# Minibinder substitutions against the 8-oxo-dGTP pyrophosphatase MutT

The binder covers a surface of strands, loops and a C-terminal helix on MutT, a NUDIX-family enzyme from the Rhizobium/Agrobacterium group. All structures and outcomes here are model predictions, untested by experiment.

Target sequence: MTIELVRSWTRNDHLELATPARQIAQAGAICLRPRGEFGETEVLLISSRSHGGWGIPKGHIEPGETSFEAAQREAFEEAGVIGEVTKQRIGSFSYHKDKEGRLLRYAVAVHLLSVHDTAIDYPEKNSREVKWVPITTAGRELAYSGLREVFDKVISPVCP

Starting binder, 64 residues: MFSKSDRALIPTLIMLFKVALKFRGAEKAVEVMSKEFRRYNGDEEVFEEFMKQVKKYLEKYRKQ

In silico complex, binder last:
């Protein structure tokens, strides 16, 4: 029995007992819109209500919802976006939030959404700022590093 | 037989193709998007329809 094996065994047991982590399932959408027939593709960003910075529409997956249905619903509720969402996720990321003394982990399934309309009214219109930015600059504005990684996987093949 | 509404991928994939076309040129954009198809898990019918629309778009793009 090596020292490394013994330490790994003890470390795993201690960490598991001391960290009451729960994983909450969420879904979100990277929303894309065209600027005319040959124009630049833009990405929707929304402001964070809890911390500064920019992100994508996302929220909890409700009972009976798929992740793509949740992503589409949250895009409308948070940003007034109406469009076609990919059924397959393009990636995922996690983030943590301290809530009532507990460290909660959120796992976000990320989908792509092709926008064809925006609503004048929607549930969270007055709660968040919404902006559209060029796809080439959007990644630098994203607050979560995991979200930036998902976004970079989308953009890196198409934009050097 | 088209078994699901994976056709929702097509407008999204076309937008990514337009980005690739602008920054990589037509031959590289076609290569890139063909390779990326598996990442988006579209079926063969979705891919064939996507490529049909790519060809139509390229015809318009080359004429401008």
């Amino acid at each position: 029995m090596t020292i490394e094996l013994v330490r790994s065994w003890t470390r795993n047991d201690h960490l598991e007992l001391a960290t009451p982590a729960r994983q909450i399932a969420q879904a979100g959408a990277i929303c894309l819109r065209p600027r005319g027939e040959f124009g630049e593709t833009e990405v929707l960003l929304i402001s964070s209500r809890s911390h500064g910075g920019w992100g994508i529409p996302k929220g909890h997956i409700e009972p009976g919802e798929t992740s793509f249905e949740a992503a589409q619903r949250e895009a409308f509720e948070e940003a007034g976006v109406i469009g076609e969402v990919t059924k397959q996720r393009i990636g995922s990321f996690s983030y943590h939030k301290d809530k009532e003394g507990r460290l909660l982990r959120y796992a976000v399934a990320v989908h792509l959404l092709s926008v064809h309309d925006t609503a004048i009214d929607y549930p969270e219109k007055n709660s968040r700022e919404v902006k559209w930015v060029p796809i080439t600059t959007a990644g630098r504005e994203l607050a979560y590093s995991g979200l930036r990684e998902v976004f970079d996987k989308v953009i890196s093949p198409v934009c050097p | 037989m088209f078994s699901k509404s994976d056709r929702a991928l097509i407008p999204t994939l076309i937008m990514l193709f337009k980005v690739a076309l602008k920054f990589r040129g037509a031959e590289k954009a076609v290569e890139v998007m063909s390779k990326e198809f598996r990442r988006y898990n579209g079926d063969e019918e979705v891919f064939e329809e996507f490529m049909k629309q790519v060809k139509k778009y390229l015809e318009k793009y080359r004429k401008q």

The binder's first helix lies across the target's L32, L112 and S114 and reaches its V154–P160 stretch. The second helix meets target P157 and I90, and the third sits beside target E37 and F38. Substitutions always refer to the binder and are made on the running best.

Variant 1. D6→M + Q64→E is predicted to yield a much looser binder. In helix 1, D6 only grazes target K87, and methionine finds no stable partner. At the C-terminus, E64 still touches target F38 but brings a negative charge near target E37, while binder Y57 loses F38. Repulsion may contribute. The starting design remains the running best.

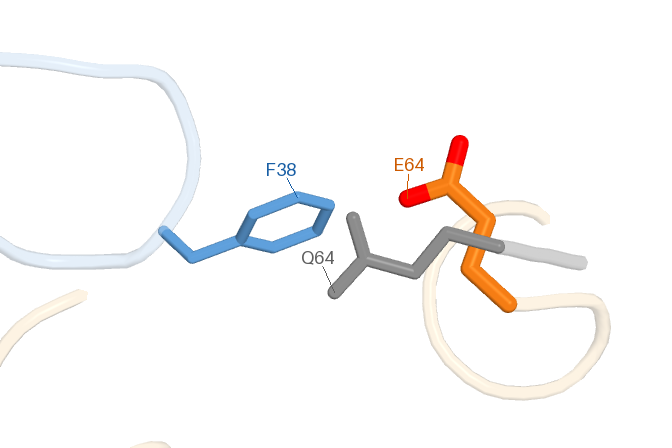
Q64→E beside target F38, with the old side chain gray, the new one orange and target residues blue. These views use one predicted model apiece and draw its polar contacts as dashes; the description keeps to bonds found in a majority of the models.

Variant 2. The binder with A8→K + Y40→G is a far weaker predicted hit than the running best. K8 leans on target E84, but glycine removes the helix 2 ring that rests on target I90. The binder shifts: its T12 gains a hydrogen bond to target S114, while its L16 and E36 lose target V154 and P157. The missing ring plausibly helps hold the orientation.

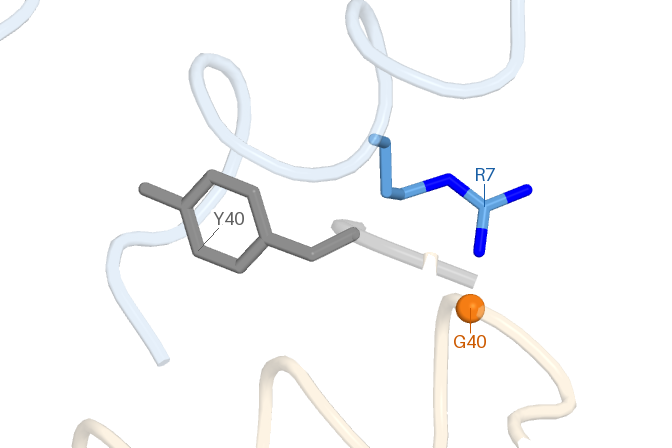
Y40→G near target R7, with the old binder overlaid on the new pose.

Variant 3. L21→V + F23→N is favorable in the model. Neither residue at 21 engages the target. Late in helix 1, F23 touches target T136 and C159, whereas the smaller, polar asparagine keeps mainly C159. Farther up the helix, D6 gains a hydrogen bond to the target's Q88 backbone and A8 settles against target V85 and T86, although Y57 loses its bond to target E37. The helix may simply seat better. Both substitutions are carried forward.

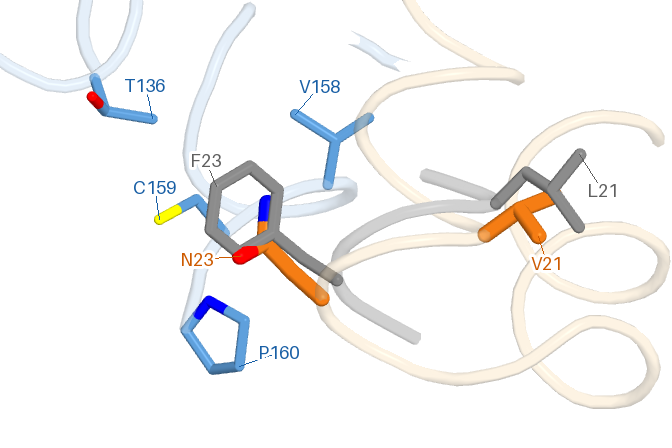
F23→N and L21→V with target T136, V158, C159 and P160.

Variant 4. The D6→L + K60→D variant is expected to perform much worse than the running best. No reliable complex emerges. Leucine cannot supply side-chain hydrogen bonds where D6 bonds to the backbone of target K87 and Q88. In helix 3, aspartate replaces K60's salt bridge to target E37 with a like charge. Either change could be responsible.

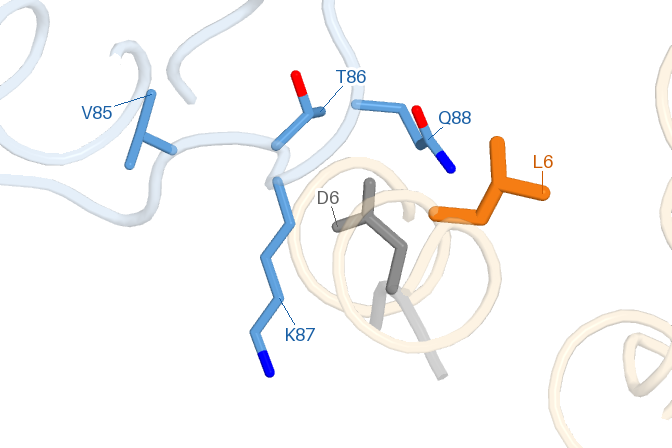
D6→L overlaid on the earlier pose, beside target V85, T86, K87 and Q88.

Variant 5. The model suggests that the A8→P + A20→I variant binds far less strongly than the running best. Its placement is uncertain. A8 fits against target E84–T86 and A20 against target V158. Proline may distort helix 1, and branched isoleucine may crowd a close fit.

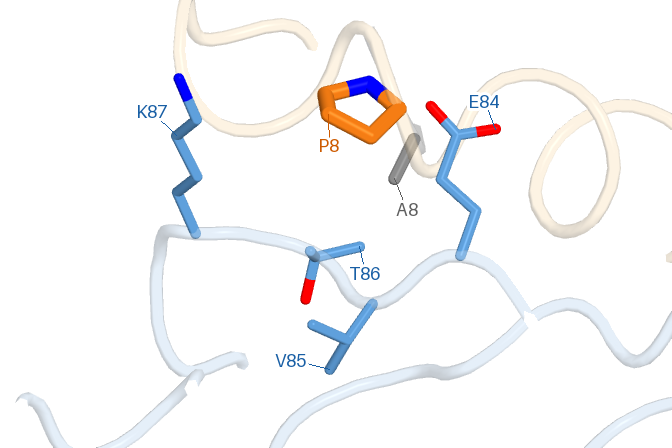
A8→P overlaid on the earlier pose, beside target E84, V85, T86 and K87.

Variant 6. The predicted effect of A20→L + R24→I on binding is strongly unfavorable. No dependable pose is found. R24, at the end of helix 1, hydrogen-bonds to the backbone of target P157 and lies along V158 and P160. Isoleucine has no side-chain donor, and leucine again adds bulk at 20, so both are plausible causes.

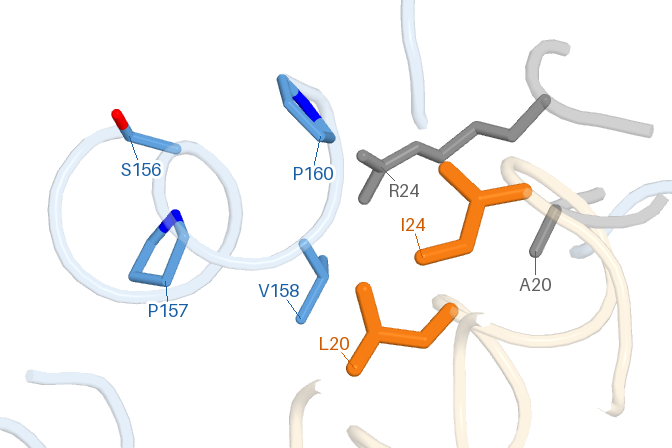
R24→I and A20→L with target S156, P157, V158 and P160.

Variant 7. K18→N + V19→S yields a much looser binder in the prediction. N18 gains a hydrogen bond to the target's G39 backbone. S19 bonds to target E40 and keeps V158, but gives up valine's contact with I135. The new polar bonds apparently do not repay the lost hydrophobic contact in the middle of helix 1.

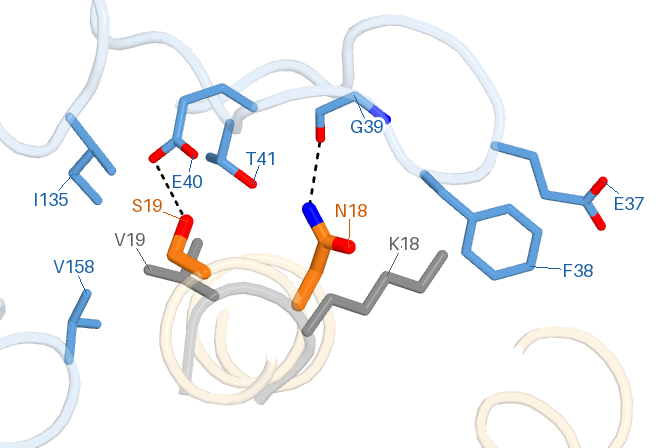
V19→S and K18→N with target E37–T41, I135 and V158.

Variant 8. With P11→E + L16→N, the binder is a far weaker computed hit. It cannot be placed with confidence. P11 rests against target S114 and L16 against target V154. Putting a polar amide against that valine is a likely cost, though the two substitutions are not separated.

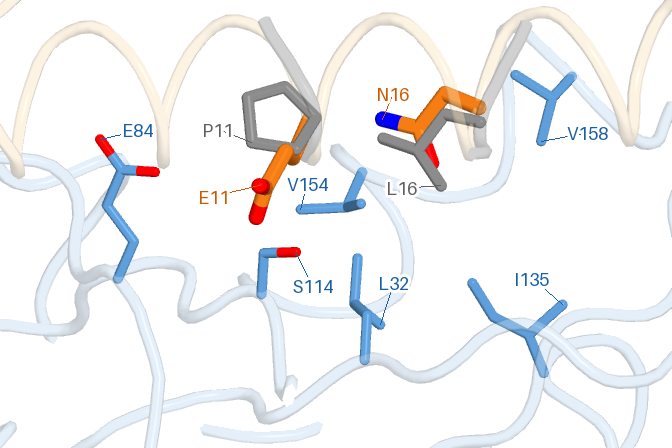
L16→N and P11→E overlaid on the earlier pose, with target L32, E84, S114 and V154.

Variant 9. L13→H + K63→R is predicted to be favorable. Histidine, like leucine, only brushes target L112, and position 63 in helix 3 stays off the target. Binder Y40 gains contact with target Q88, but the contacts do little to explain the improvement. This becomes the running best.

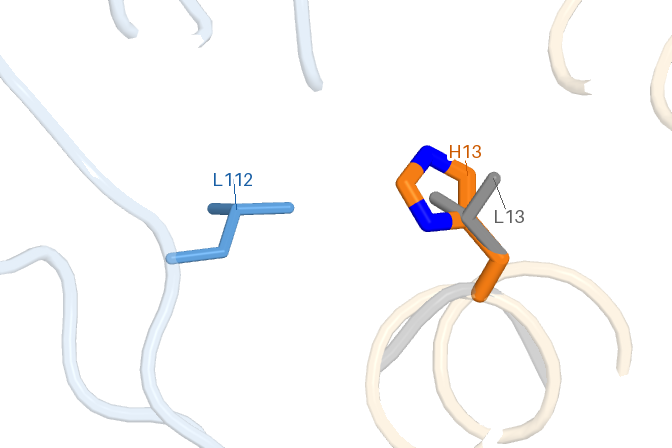
L13→H beside target L112.

Variant 10. The R7→L + A8→K + L16→T + R24→Q variant performs much worse in the model. No trustworthy pose results. Binder R7 contributes little contact, but the other changes enlarge the closely fitted A8, shorten the leucine lying on target L32 and V154, and replace the arginine bonded to target P157. Blame cannot be divided among them.

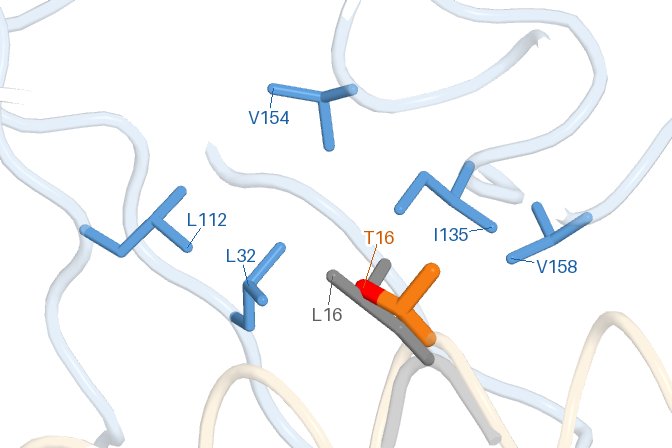
L16→T overlaid on the earlier pose, with target L32, L112, I135 and V154.

Variant 11. The K18→R + N41→S variant seems, by prediction, to bind about as strongly as the running best. Where lysine skims the loop, R18 touches target P34 and hydrogen-bonds to the backbone of G36, E37 and G39. S41, in a binder loop, makes no lasting contact. Losses may offset the gain: binder L16 leaves target L32, V19 leaves target I135, and K22 loses its salt bridge to target E40. The pair is not adopted here.

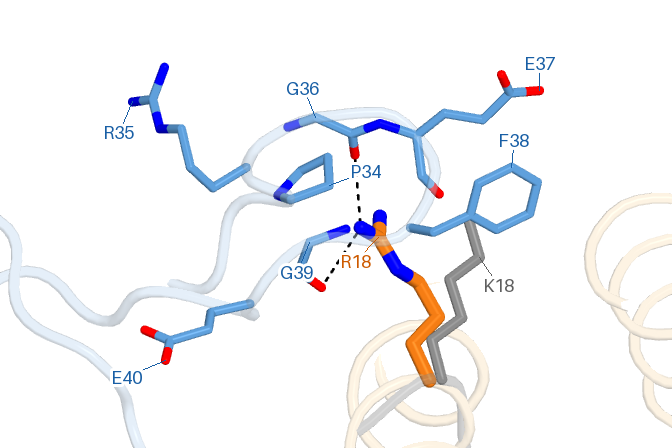
K18→R beside the target's P34–E40 segment.

Variant 12. The computed effect of K18→L + K22→N on binding is strongly unfavorable. The binder takes a different pose, with L18 disengaged. N22 trades the salt bridge to target E40 for hydrogen bonds to target T41 and the G36 and G39 backbone. Removing both positive charges beside this acidic loop may be the cost.

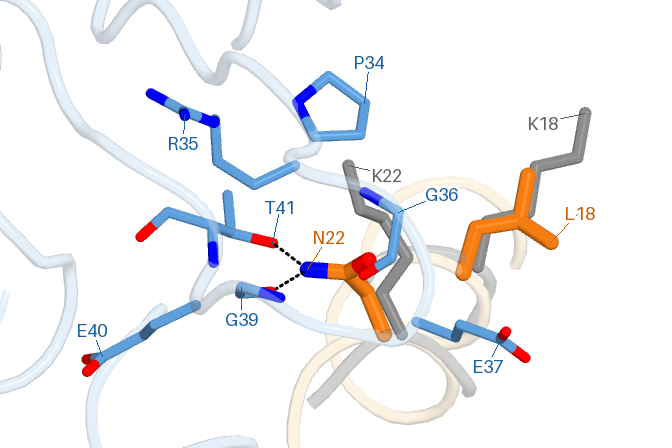
K22→N and K18→L with target G36, G39, E40 and T41, the old binder overlaid on the new pose.

Variant 13. A8→F + N23→H + V32→L + Y40→F is expected to yield a much looser binder. H23 bonds to target E40 and L32 keeps target P157. However, F8 reaches target K87 in place of V85 and T86, binder D6 loses target T86 and K87, and F40 loses target I90. The large ring at 8 may push the start of helix 1 aside.

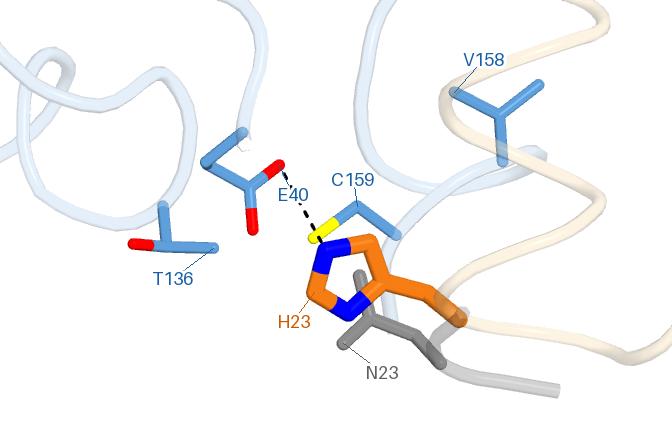
N23→H with target E40, T136, V158 and C159.

Variant 14. The binder with P11→D + K18→R + S34→A + N41→S is a stronger predicted hit than the running best. R18 bonds to the backbone of target G36 and E37, D11 loosens the contact with target S114, and positions 34 and 41 stay off the target. Binder K4 gains target E84, and S5 takes over from D6 at target K87. Since K18→R + N41→S alone is neutral, the gain probably needs D11, A34 or both. All four are carried forward.

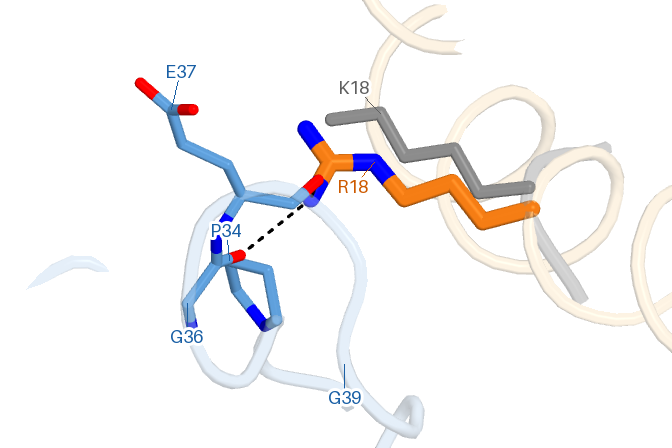
K18→R with target P34, G36, E37 and G39.

Variant 15. A8→L + R18→H + Y61→F + Q64→E is strongly unfavorable in the model. L8 keeps alanine's partners, but binder L9 loses target T86 and T12 loses target L32 and L112, suggesting a lifted helix. H18 drops arginine's backbone bonds. F61 keeps target F38 while E64 leaves it. A restored salt bridge from K22 to target E40 does not appear to compensate.

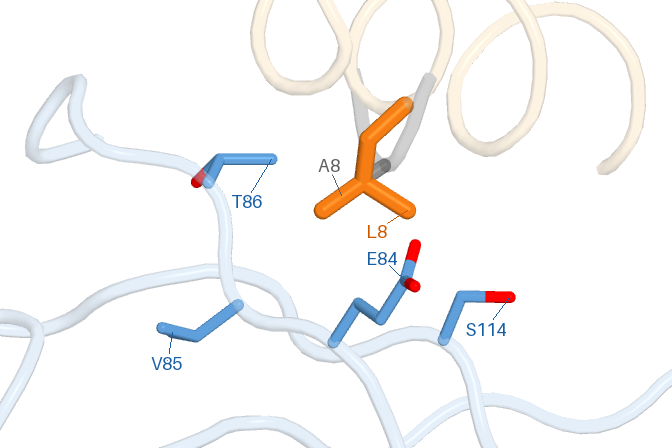
A8→L with target E84, V85, T86 and S114.

Variant 16. The K22→Q + V32→T variant is predicted to perform on par with the running best. K22 is only loosely engaged by now, and glutamine just brushes target F38. Threonine, shaped like valine, keeps target P157. Binder R18 and N23 gain bonds to the backbone of target R35 and V158, respectively, without evident benefit. The running best is unchanged.

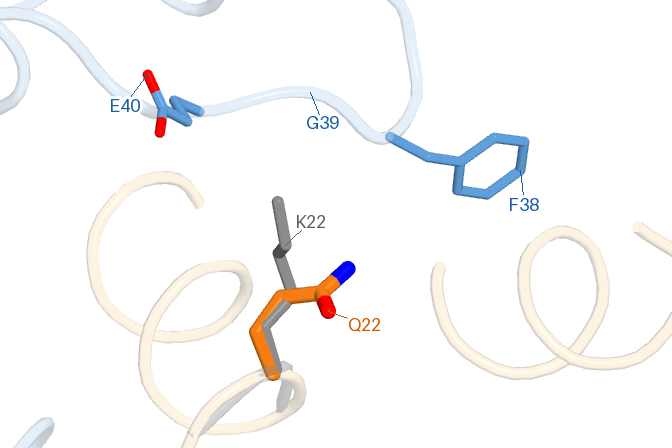
K22→Q with target F38, G39 and E40.

Variant 17. The A8→G + L9→M variant appears in the model to bind about as strongly as the running best. Glycine only skims target E84 and T86, and methionine keeps T86 but loses Q88. Slightly less contact seems tolerable here. The pair is not adopted.

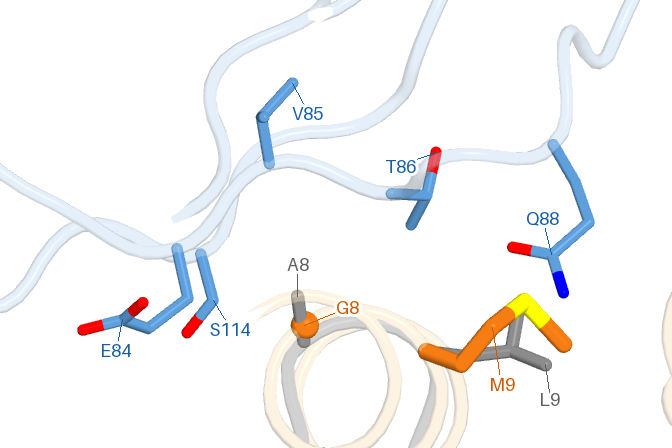
A8→G and L9→M with target E84, V85, T86, Q88 and S114.

The best design overall is variant 14, predicted to bind far better than the start, with a confidently modelled interface. It carries P11→D + L13→H + K18→R + L21→V + F23→N + S34→A + N41→S + K63→R.

Final sequence: MFSKSDRALIDTHIMLFRVAVKNRGAEKAVEVMAKEFRRYSGDEEVFEEFMKQVKKYLEKYRRQ

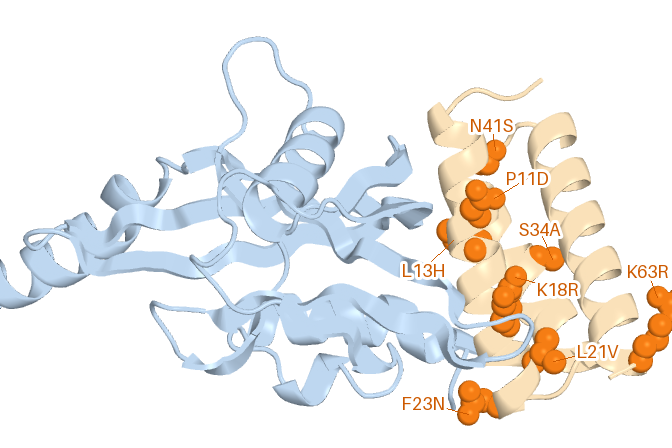
The final complex, with the target pale blue, the binder pale orange and side chains that differ from the start as orange spheres.

## What the target wants

Because substitutions always come in groups, these preferences are inferences. The predictions favor a closely seated first helix, with small residues at binder positions 8 and 20, facing target E84–T86 and V158. Between them, T12 and hydrophobic M15, L16 and V19 cover target L32, L112, V154 and V158. At the edges, the predictions favor hydrogen-bond donors for the target backbone: S5 to K87, R18 to G36 and E37, and R24 to P157. Binder Y40 rests on target Q88 and I90, a valine-sized residue at 32 meets target P157, and binder Y57, K60, Y61 and Q64 gather around target F38.

The predictions disfavor bulk at 8 or 20, proline at 8, polar residues at 16 or 19, replacing R24 or Y40, and acids at 60 or 64 near target E37. Extra hydrogen bonds alone do not ensure better predicted binding.